The binder covered a surface of the target, a dinitrogenase iron-molybdenum cofactor biosynthesis domain-containing protein from Gammaproteobacteria, formed mainly by a strand, the loop after it and nearby helices. This surface offered methionines and aromatic rings for packing, along with several acidic side chains. All structures and binding effects described here were predicted by computation, not measured.

Target sequence: MELPDVERIGFGVIADKDEHAPVFSHSDRFWIVDLKRRKEVIWSEYRDNPYVQTCKEKYPNPSAIGDHPCDEELEIYRKIGEMLKDCKYVSGQNFGNYAADALEAAGTEAMMNFSHQPQEWVDSLIEARGYAGYRD

Starting binder sequence: SSEFYRRYKDFAMKIVEILDTYEVDEAVSKILKMIDEVREEDEELADRLVVFLVAELMKRAKQ

The predicted pose of the binder on its target:
């Protein structure tokens, strides 16, 4: 498996990159990074989540398989997916199943993990080079 | 596909359970064997699980 030249990663965060949002759709912002060769962050930006207030107030619990989210909730997840479709993958602590489906439909994928800070997960990607079958 | 995330989550939770059950060296050995078996069927999923394992190990080392 070849090391990717540049990977774009989205992170669901509270305020800034210091903390993953506990529930992905409740992120205040998305922190977007370009990681070069699994070695260094070469660019980043924030994208505001315009749906954070609605999600926290009306949809406080992540959806599970068997739930039936209303049309408004599903449209919010689709819109979030559209905002993040340029990301290879998206990091978060807790994705509802329908939020994860919307990310996949947009062409990205949810990577659940329990790192507290986004930078810790970036560091894990860098460290994982030594355990994956990647070639320099 | 829609099932990739669900399968990833299932394996990720198994990794946590193994790390919680065994001493770290034994746990890592078991998990890497499991990931190698996954790699026979799905190389991408196996690579995602390696990243999850590393992230979990780094988190636990700070505690």
């Amino acid at each position: 498996m070849e090391l990717p030249d540049v990977e774009r990663i989205g992170f669901g965060v509270i305020a800034d990159k210091d903390e993953h949002a506990p529930v992905f759709s409740h992120s205040d912002r998305f922190w977007i990074v370009d990681l070069k060769r699994r070695k260094e962050v070469i660019w980043s930006e924030y994208r505001d989540n315009p749906y954070v207030q609605t999600c926290k107030e009306k949809y406080p619990n992540p959806s599970a398989i068997g739930d039936h989210p209303c049309d408004e909730e599903l449209e919010i997840y689709r819109k979030i997916g559209e905002m993040l479709k340029d990301c290879k993958y998206v990091s978060g602590q807790n994705f509802g199943n329908y939020a994860a489906d919307a990310l996949e439909a947009a062409g990205t994928e949810a990577m659940m993990n329990f790192s507290h800070q986004p930078q810790e997960w970036v560091d894990s990607l860098i460290e994982a080079r030594g355990y994956a079958g990647y070639r320099d | 596909s829609s099932e990739f995330y669900r399968r990833y989550k299932d394996f990720a939770m198994k990794i946590v359970e193994i790390l919680d059950t065994y001493e770290v060296d034994e746990a890592v050995s078991k998990i890497l064997k499991m990931i190698d078996e996954v790699r026979e069927e799905d190389e991408e999923l196996a690579d995602r699980l390696v990243v999850f394992l590393v992230a979990e190990l780094m988190k636990r080392a700070k505690q």

The 63-residue minibinder met the target chiefly through helices 1 and 3. Each variant carried replacements in the current lead, initially this starting design.

## Variant 1: E43F+D47Y

In binder helix 3, Asp47 rested against target Met1, which Glu43 only grazed. E43F+D47Y was predicted to be highly damaging, and no reliable binding arrangement emerged. Trading acids for bulky rings may have crowded this edge, but neither replacement could be blamed individually.

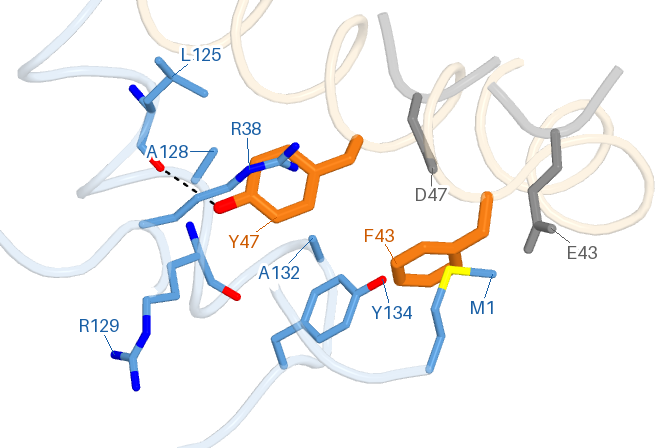
E43F+D47Y near target Met1, Arg38 and Tyr134, with old side chains gray, new ones orange and target residues blue. Dashes in these pictures mark polar contacts in a single prediction; a bond that most other predictions lack is treated as absent in the text.

## Variant 2: A55N

A55N enlarged a helix 3 alanine that lightly touched target Ser115, Trp121 and Ser124. The variant was predicted to bind worse. Asn55 packed against Trp121 and Ser124 and hydrogen-bonded to the latter, but binder Phe52 lost its packing on target Asn113, as did binder Lys59 on target Phe114. Those losses may have outweighed the local gain.

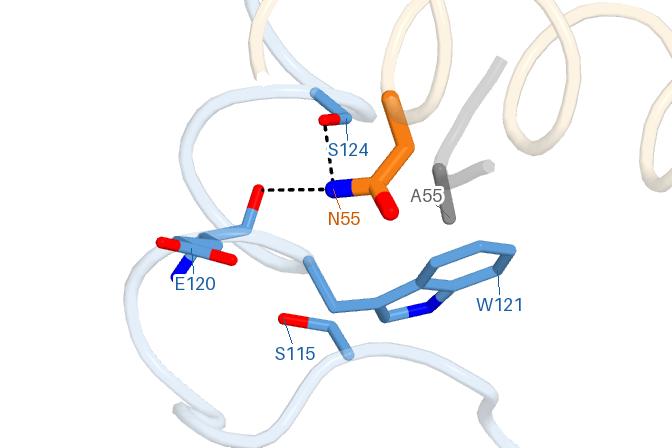
A55N beside target Ser115, Trp121 and Ser124.

## Variant 3: M13Y

Met13, in binder helix 1, lay against target Phe114. M13Y was predicted to be tolerated, without advantage, and was not kept. Tyr13 contacted target Met112 instead, while binder Val16 lost its packing on Phe114, suggesting some latitude in how this end of the helix sat.

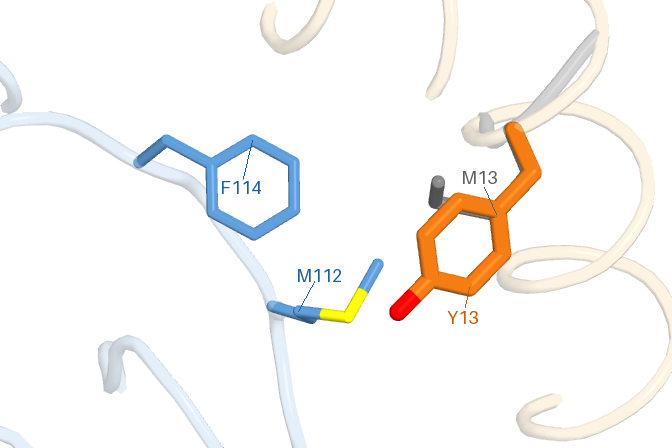
M13Y with target Met112 and Phe114.

## Variant 4: V50N+F52W+A55I+E56D

Along binder helix 3, Val50 contacted target Tyr131, and Phe52 lay across target Met112, Asn113 and Phe114. Binder Ala55 skimmed the patch around target Trp121, and Glu56 brushed Phe114. The calculation strongly disfavored V50N+F52W+A55I+E56D and could not place the binder with confidence. Extra bulk at positions 52 and 55 was one possible cause, and lost hydrophobic contact at 50 another.

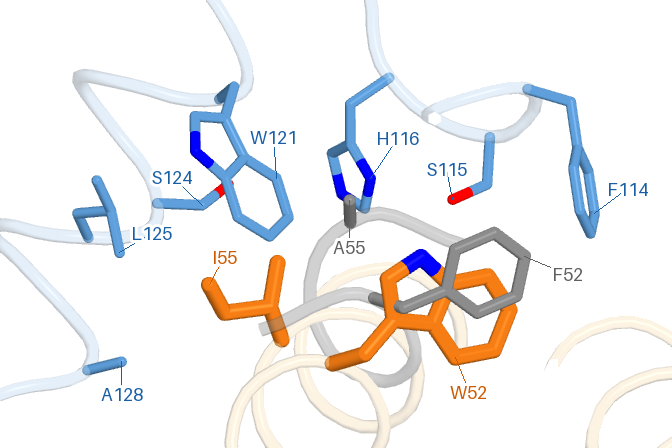
F52W+A55I near target Phe114, Trp121 and Ser124.

## Variant 5: Y5I+Y8V+A55H+M58H

Binder Tyr5 packed against target Phe95, Ala100 and Ala110, while Tyr8 covered target Met111 and Met112 and hydrogen-bonded to the Met112 backbone. On helix 3, Ala55 sat near target Trp121, and Met58 met target Asp123 and Ser124. With Y5I+Y8V+A55H+M58H, the design was expected to be a much weaker binder. Its placement was uncertain, so contacts could not explain the result.

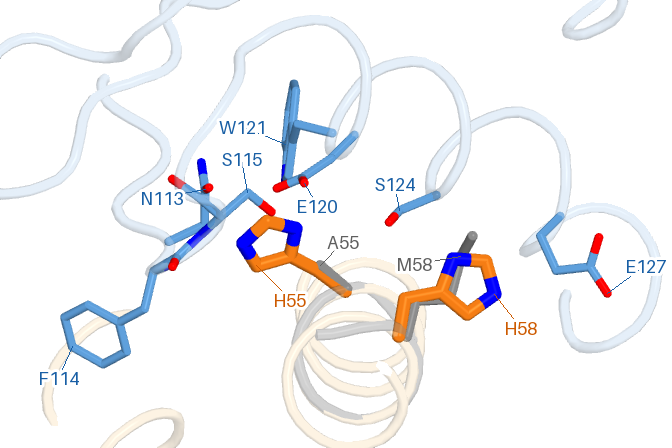
A55H+M58H laid onto the earlier design's pose, near target Trp121, Ser124 and Glu127.

## Variant 6: Y8L+E56V

Y8L+E56V replaced the tyrosine bonded to the backbone of target Met112 and the glutamate at the fringe of target Phe114. The pair was predicted to be very harmful, leaving no dependable model of the complex. Leucine lacks both ring and hydroxyl, which made Y8L a plausible cause, although valine's poor fit to helices may also have mattered.

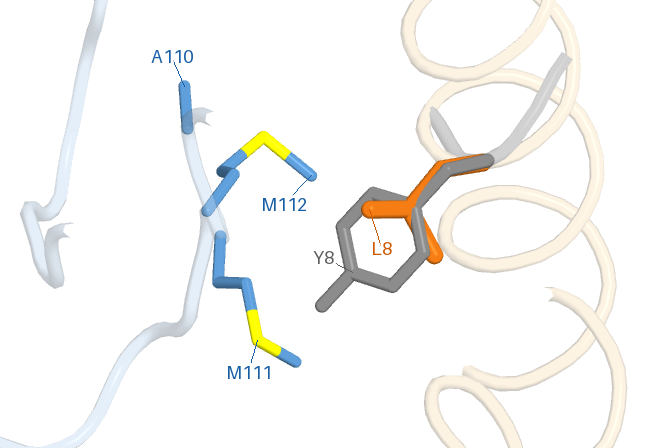
Y8L superimposed on the earlier design's pose, with target Ala110, Met111 and Met112.

## Variant 7: A55Q+K62N

Binder Ala55 lay close to target Trp121 and Ser124, and Lys62, near the end of helix 3, formed a salt bridge with target Glu120. A55Q+K62N was predicted to bind far worse, with no clear docking position. Neutral asparagine could not preserve the charge pairing, and glutamine may have been too long for position 55.

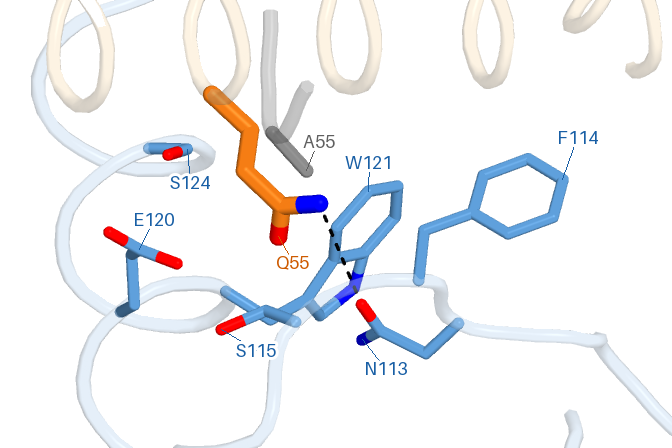
A55Q among target Ser115, Glu120, Trp121 and Ser124.

## Variant 8: A55N+K59R

A55N+K59R changed the alanine facing target Ser115, Trp121 and Ser124, and the lysine one turn later that leaned on target Phe114. The combination was predicted to be advantageous and became the current lead.

Asn55 hydrogen-bonded to both serines and packed against Trp121 and Ser124. Arg59 kept the contact with Phe114 and bonded to its backbone, although binder Met13 and Val16 stopped packing on that residue. Because A55N alone had been disfavored, K59R made the difference in this setting, perhaps by holding the target loop where Asn55 could reach Ser115.

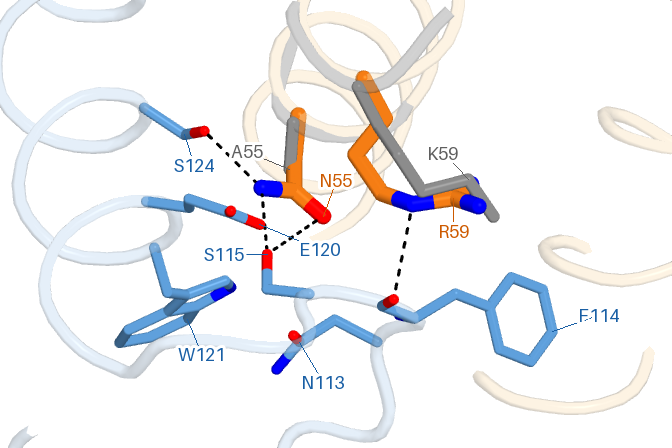
A55N+K59R with target Phe114, Ser115, Trp121 and Ser124.

## Variant 9: R6L+R48F+F52E+E56D

Binder Arg6 and Arg48 formed salt bridges with target Asp101 and Glu109, respectively, and Arg48 also lay on target Tyr89 and Met111. Binder Phe52 pressed against target Phe114, which Glu56 scarcely reached. R6L+R48F+F52E+E56D was heavily disfavored by the calculation, and no trustworthy interface emerged. A more negative binder probably suited this acidic surface poorly, and losing the Phe52 ring may have added to the cost.

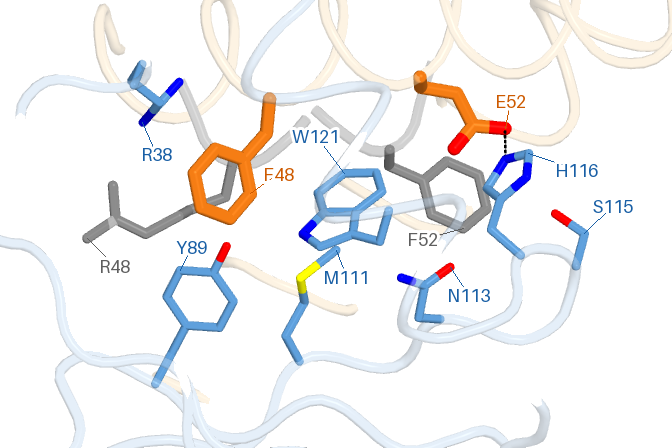
R48F+F52E near target Tyr89, Met111, Asn113 and Trp121.

## Variant 10: R6K+Y8L+L32M+K62Y

In helix 1, Arg6 paired with target Asp101, and Tyr8 engaged target Met111 and Met112. Leu32 in helix 2 had no consistent target contact, and Lys62 now only grazed target Glu120. Much weaker binding was expected for R6K+Y8L+L32M+K62Y, whose position on the target remained unresolved. The recurrence of Y8L pointed toward the lost tyrosine without isolating it.

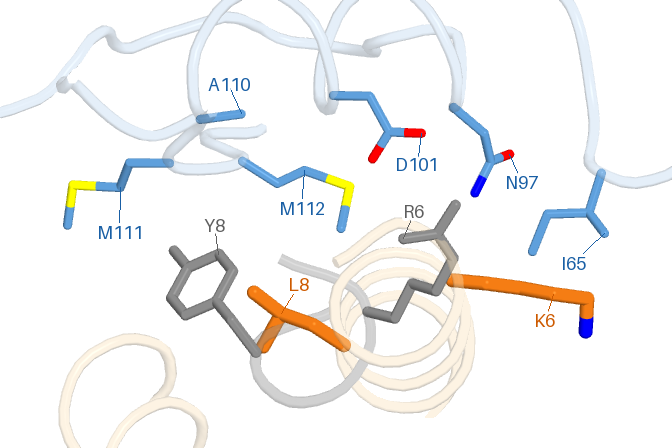
R6K+Y8L with target Asp101, Met111 and Met112.

## Variant 11: E56D

E56D shortened the binder acid at the edge of target Phe114. It was predicted to be harmless but no improvement, so the current lead stayed. Asp56 remained just as peripheral, suggesting that the other replacements had driven the losses in variants 4 and 9.

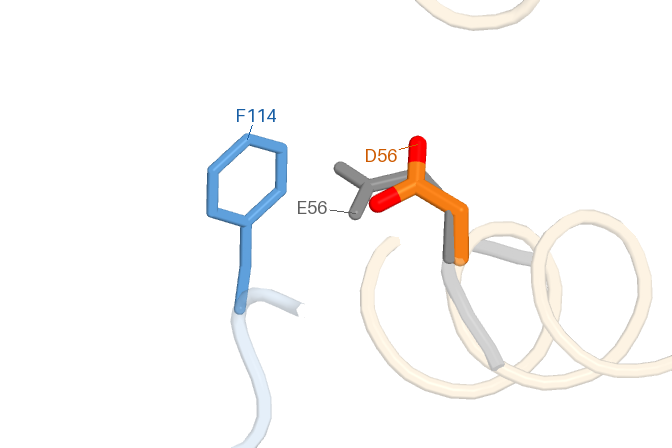
E56D beside target Phe114.

## Variant 12: R48M

Binder Arg48 lay over target Tyr89 and Met111 and paired with target Glu109. R48M was predicted to be helpful and was carried into the current lead.

Met48 gave up the salt bridge, retained the packing and reached target Trp121. Binder Glu44 gained a hydrogen bond to Tyr89 and no longer sat close to the like-charged Glu109, while binder Phe4 gained contact with Met111. A flexible, nonpolar side chain probably matched this largely hydrophobic patch better than a charge, which is costly to remove from water.

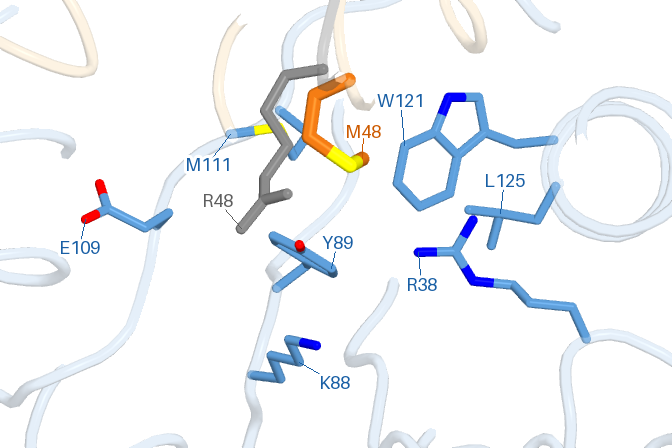
R48M among target Tyr89, Glu109, Met111 and Trp121.

## Variant 13: S2D+D47Y+F52W+N55Q

The backbone of binder Ser2 bonded to target Glu104, and Asp47 touched target Met1 and paired with target Arg38. Binder Phe52 covered target Asn113 and Phe114, while Asn55 bridged target Ser115 and Ser124. S2D+D47Y+F52W+N55Q was predicted to be severely damaging.

The binder shifted, and Tyr47 packed broadly against target residues including Met1, Leu125 and Tyr134. However, Asp2 brought negative charge near Glu104, Trp52 packed only on Phe114, and Gln55 lost the serine hydrogen bonds. Added contact at one edge apparently could not offset a poorer match elsewhere.

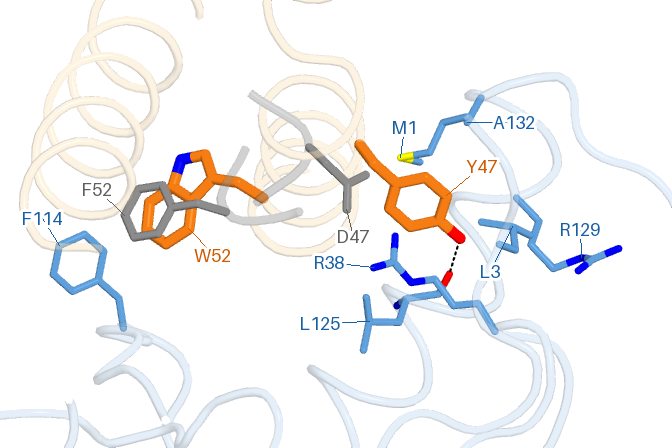
D47Y+F52W with target Met1, Arg38, Phe114 and Leu125.

## Variant 14: S2P+E3G+Y5S+M58R

At the binder's amino terminus, Ser2 bonded through its backbone to target Glu104, which Glu3 brushed. Binder Tyr5 packed against target Phe95, Ala100 and Ala110 and bonded to the Phe95 backbone, while Met58 rested on target Glu127. The calculation favored S2P+E3G+Y5S+M58R, making it the current lead.

Gly3 took over the backbone bond to Glu104, which Pro2 hardly touched. Ser5 hydrogen-bonded to target Glu109 and the Ala110 backbone, and Arg58 formed salt bridges with target Asp123 and Glu127. Both the new polar bonds and the charge pairing could have helped, but their contributions were not separated.

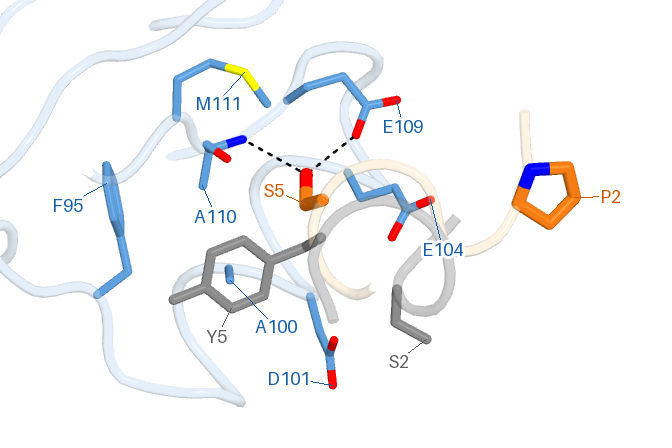
S2P+Y5S near target Phe95, Glu104, Glu109 and Ala110.

## Variant 15: L32Y+E43K+D47S+V50M

Binder Leu32 lacked a steady target partner, Glu43 skimmed target Met1, Asp47 engaged target Met1, Arg38 and Tyr134, and Val50 met target Tyr131. L32Y+E43K+D47S+V50M was predicted to bind about equally well and was not adopted. Ser47 lost the salt bridge to Arg38 and the hydrogen bond to Tyr134, while Lys43 packed against Met1, Met50 stayed on Tyr131 and Tyr32 found no lasting contact. Either the lost bonds mattered little or the other changes compensated.

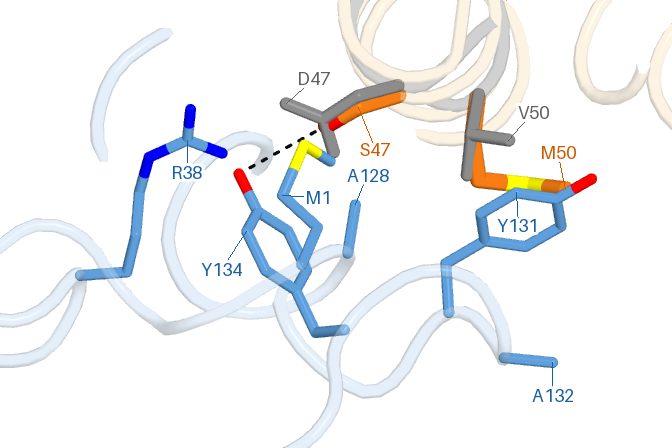
D47S+V50M beside target Met1, Arg38, Tyr131 and Tyr134.

## Variant 16: P2A+Y8H

Binder Pro2 made slight contact with target Glu104, whereas Tyr8 still held target Met111 and Met112. P2A+Y8H was expected to give a far weaker binder. Ala2 remained marginal, but His8 kept only Met111, losing both the packing and the backbone bond at Met112. The shorter reach of histidine was the likelier cause.

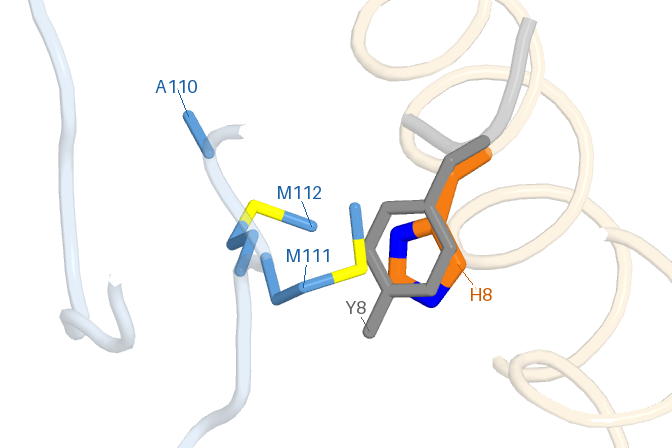
Y8H with target Ala110, Met111 and Met112.

## The final design and the target's preferences

Variant 14 was the best design overall, carrying S2P+E3G+Y5S+R48M+A55N+M58R+K59R. It was predicted to bind far better than the starting design, with a confidently modelled interface.

Final binder sequence: SPGFSRRYKDFAMKIVEILDTYEVDEAVSKILKMIDEVREEDEELADMLVVFLVNELRRRAKQ

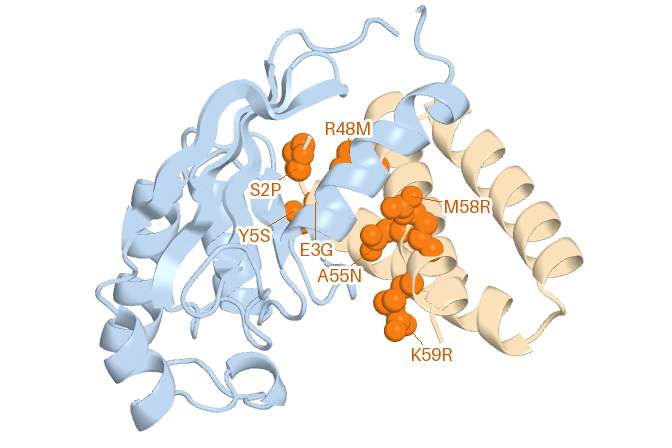
The final complex, with the target pale blue, the binder pale orange and side chains that differ from the start as orange spheres.

The predictions favored a hydrophobic center, with binder Met48 on target Tyr89, Met111 and Trp121. The better designs also retained binder Val51 against target Trp121 and Leu125, Phe52 against target Phe114, and Tyr8 reaching the backbone of target Met112. Every variant lacking that tyrosine was strongly disfavored, though it was never replaced alone.

Around this center, the predictions favored well-matched polar groups. Binder Asn55 suited target Ser115 and Ser124 when accompanied by Arg59. Arg58, facing target Asp123 and Glu127, was favored as part of a set with Pro2, Gly3 and Ser5. Binder positions 13 and 56 tolerated the single changes tried, and 32, 43, 47 and 50 tolerated one joint change.

The features to avoid, all inferred from combined replacements, were shorter side chains at binder position 8, tyrosine at 47, tryptophan or glutamate at 52, residues bulkier than asparagine at 55, and added negative charge beside the target's acids.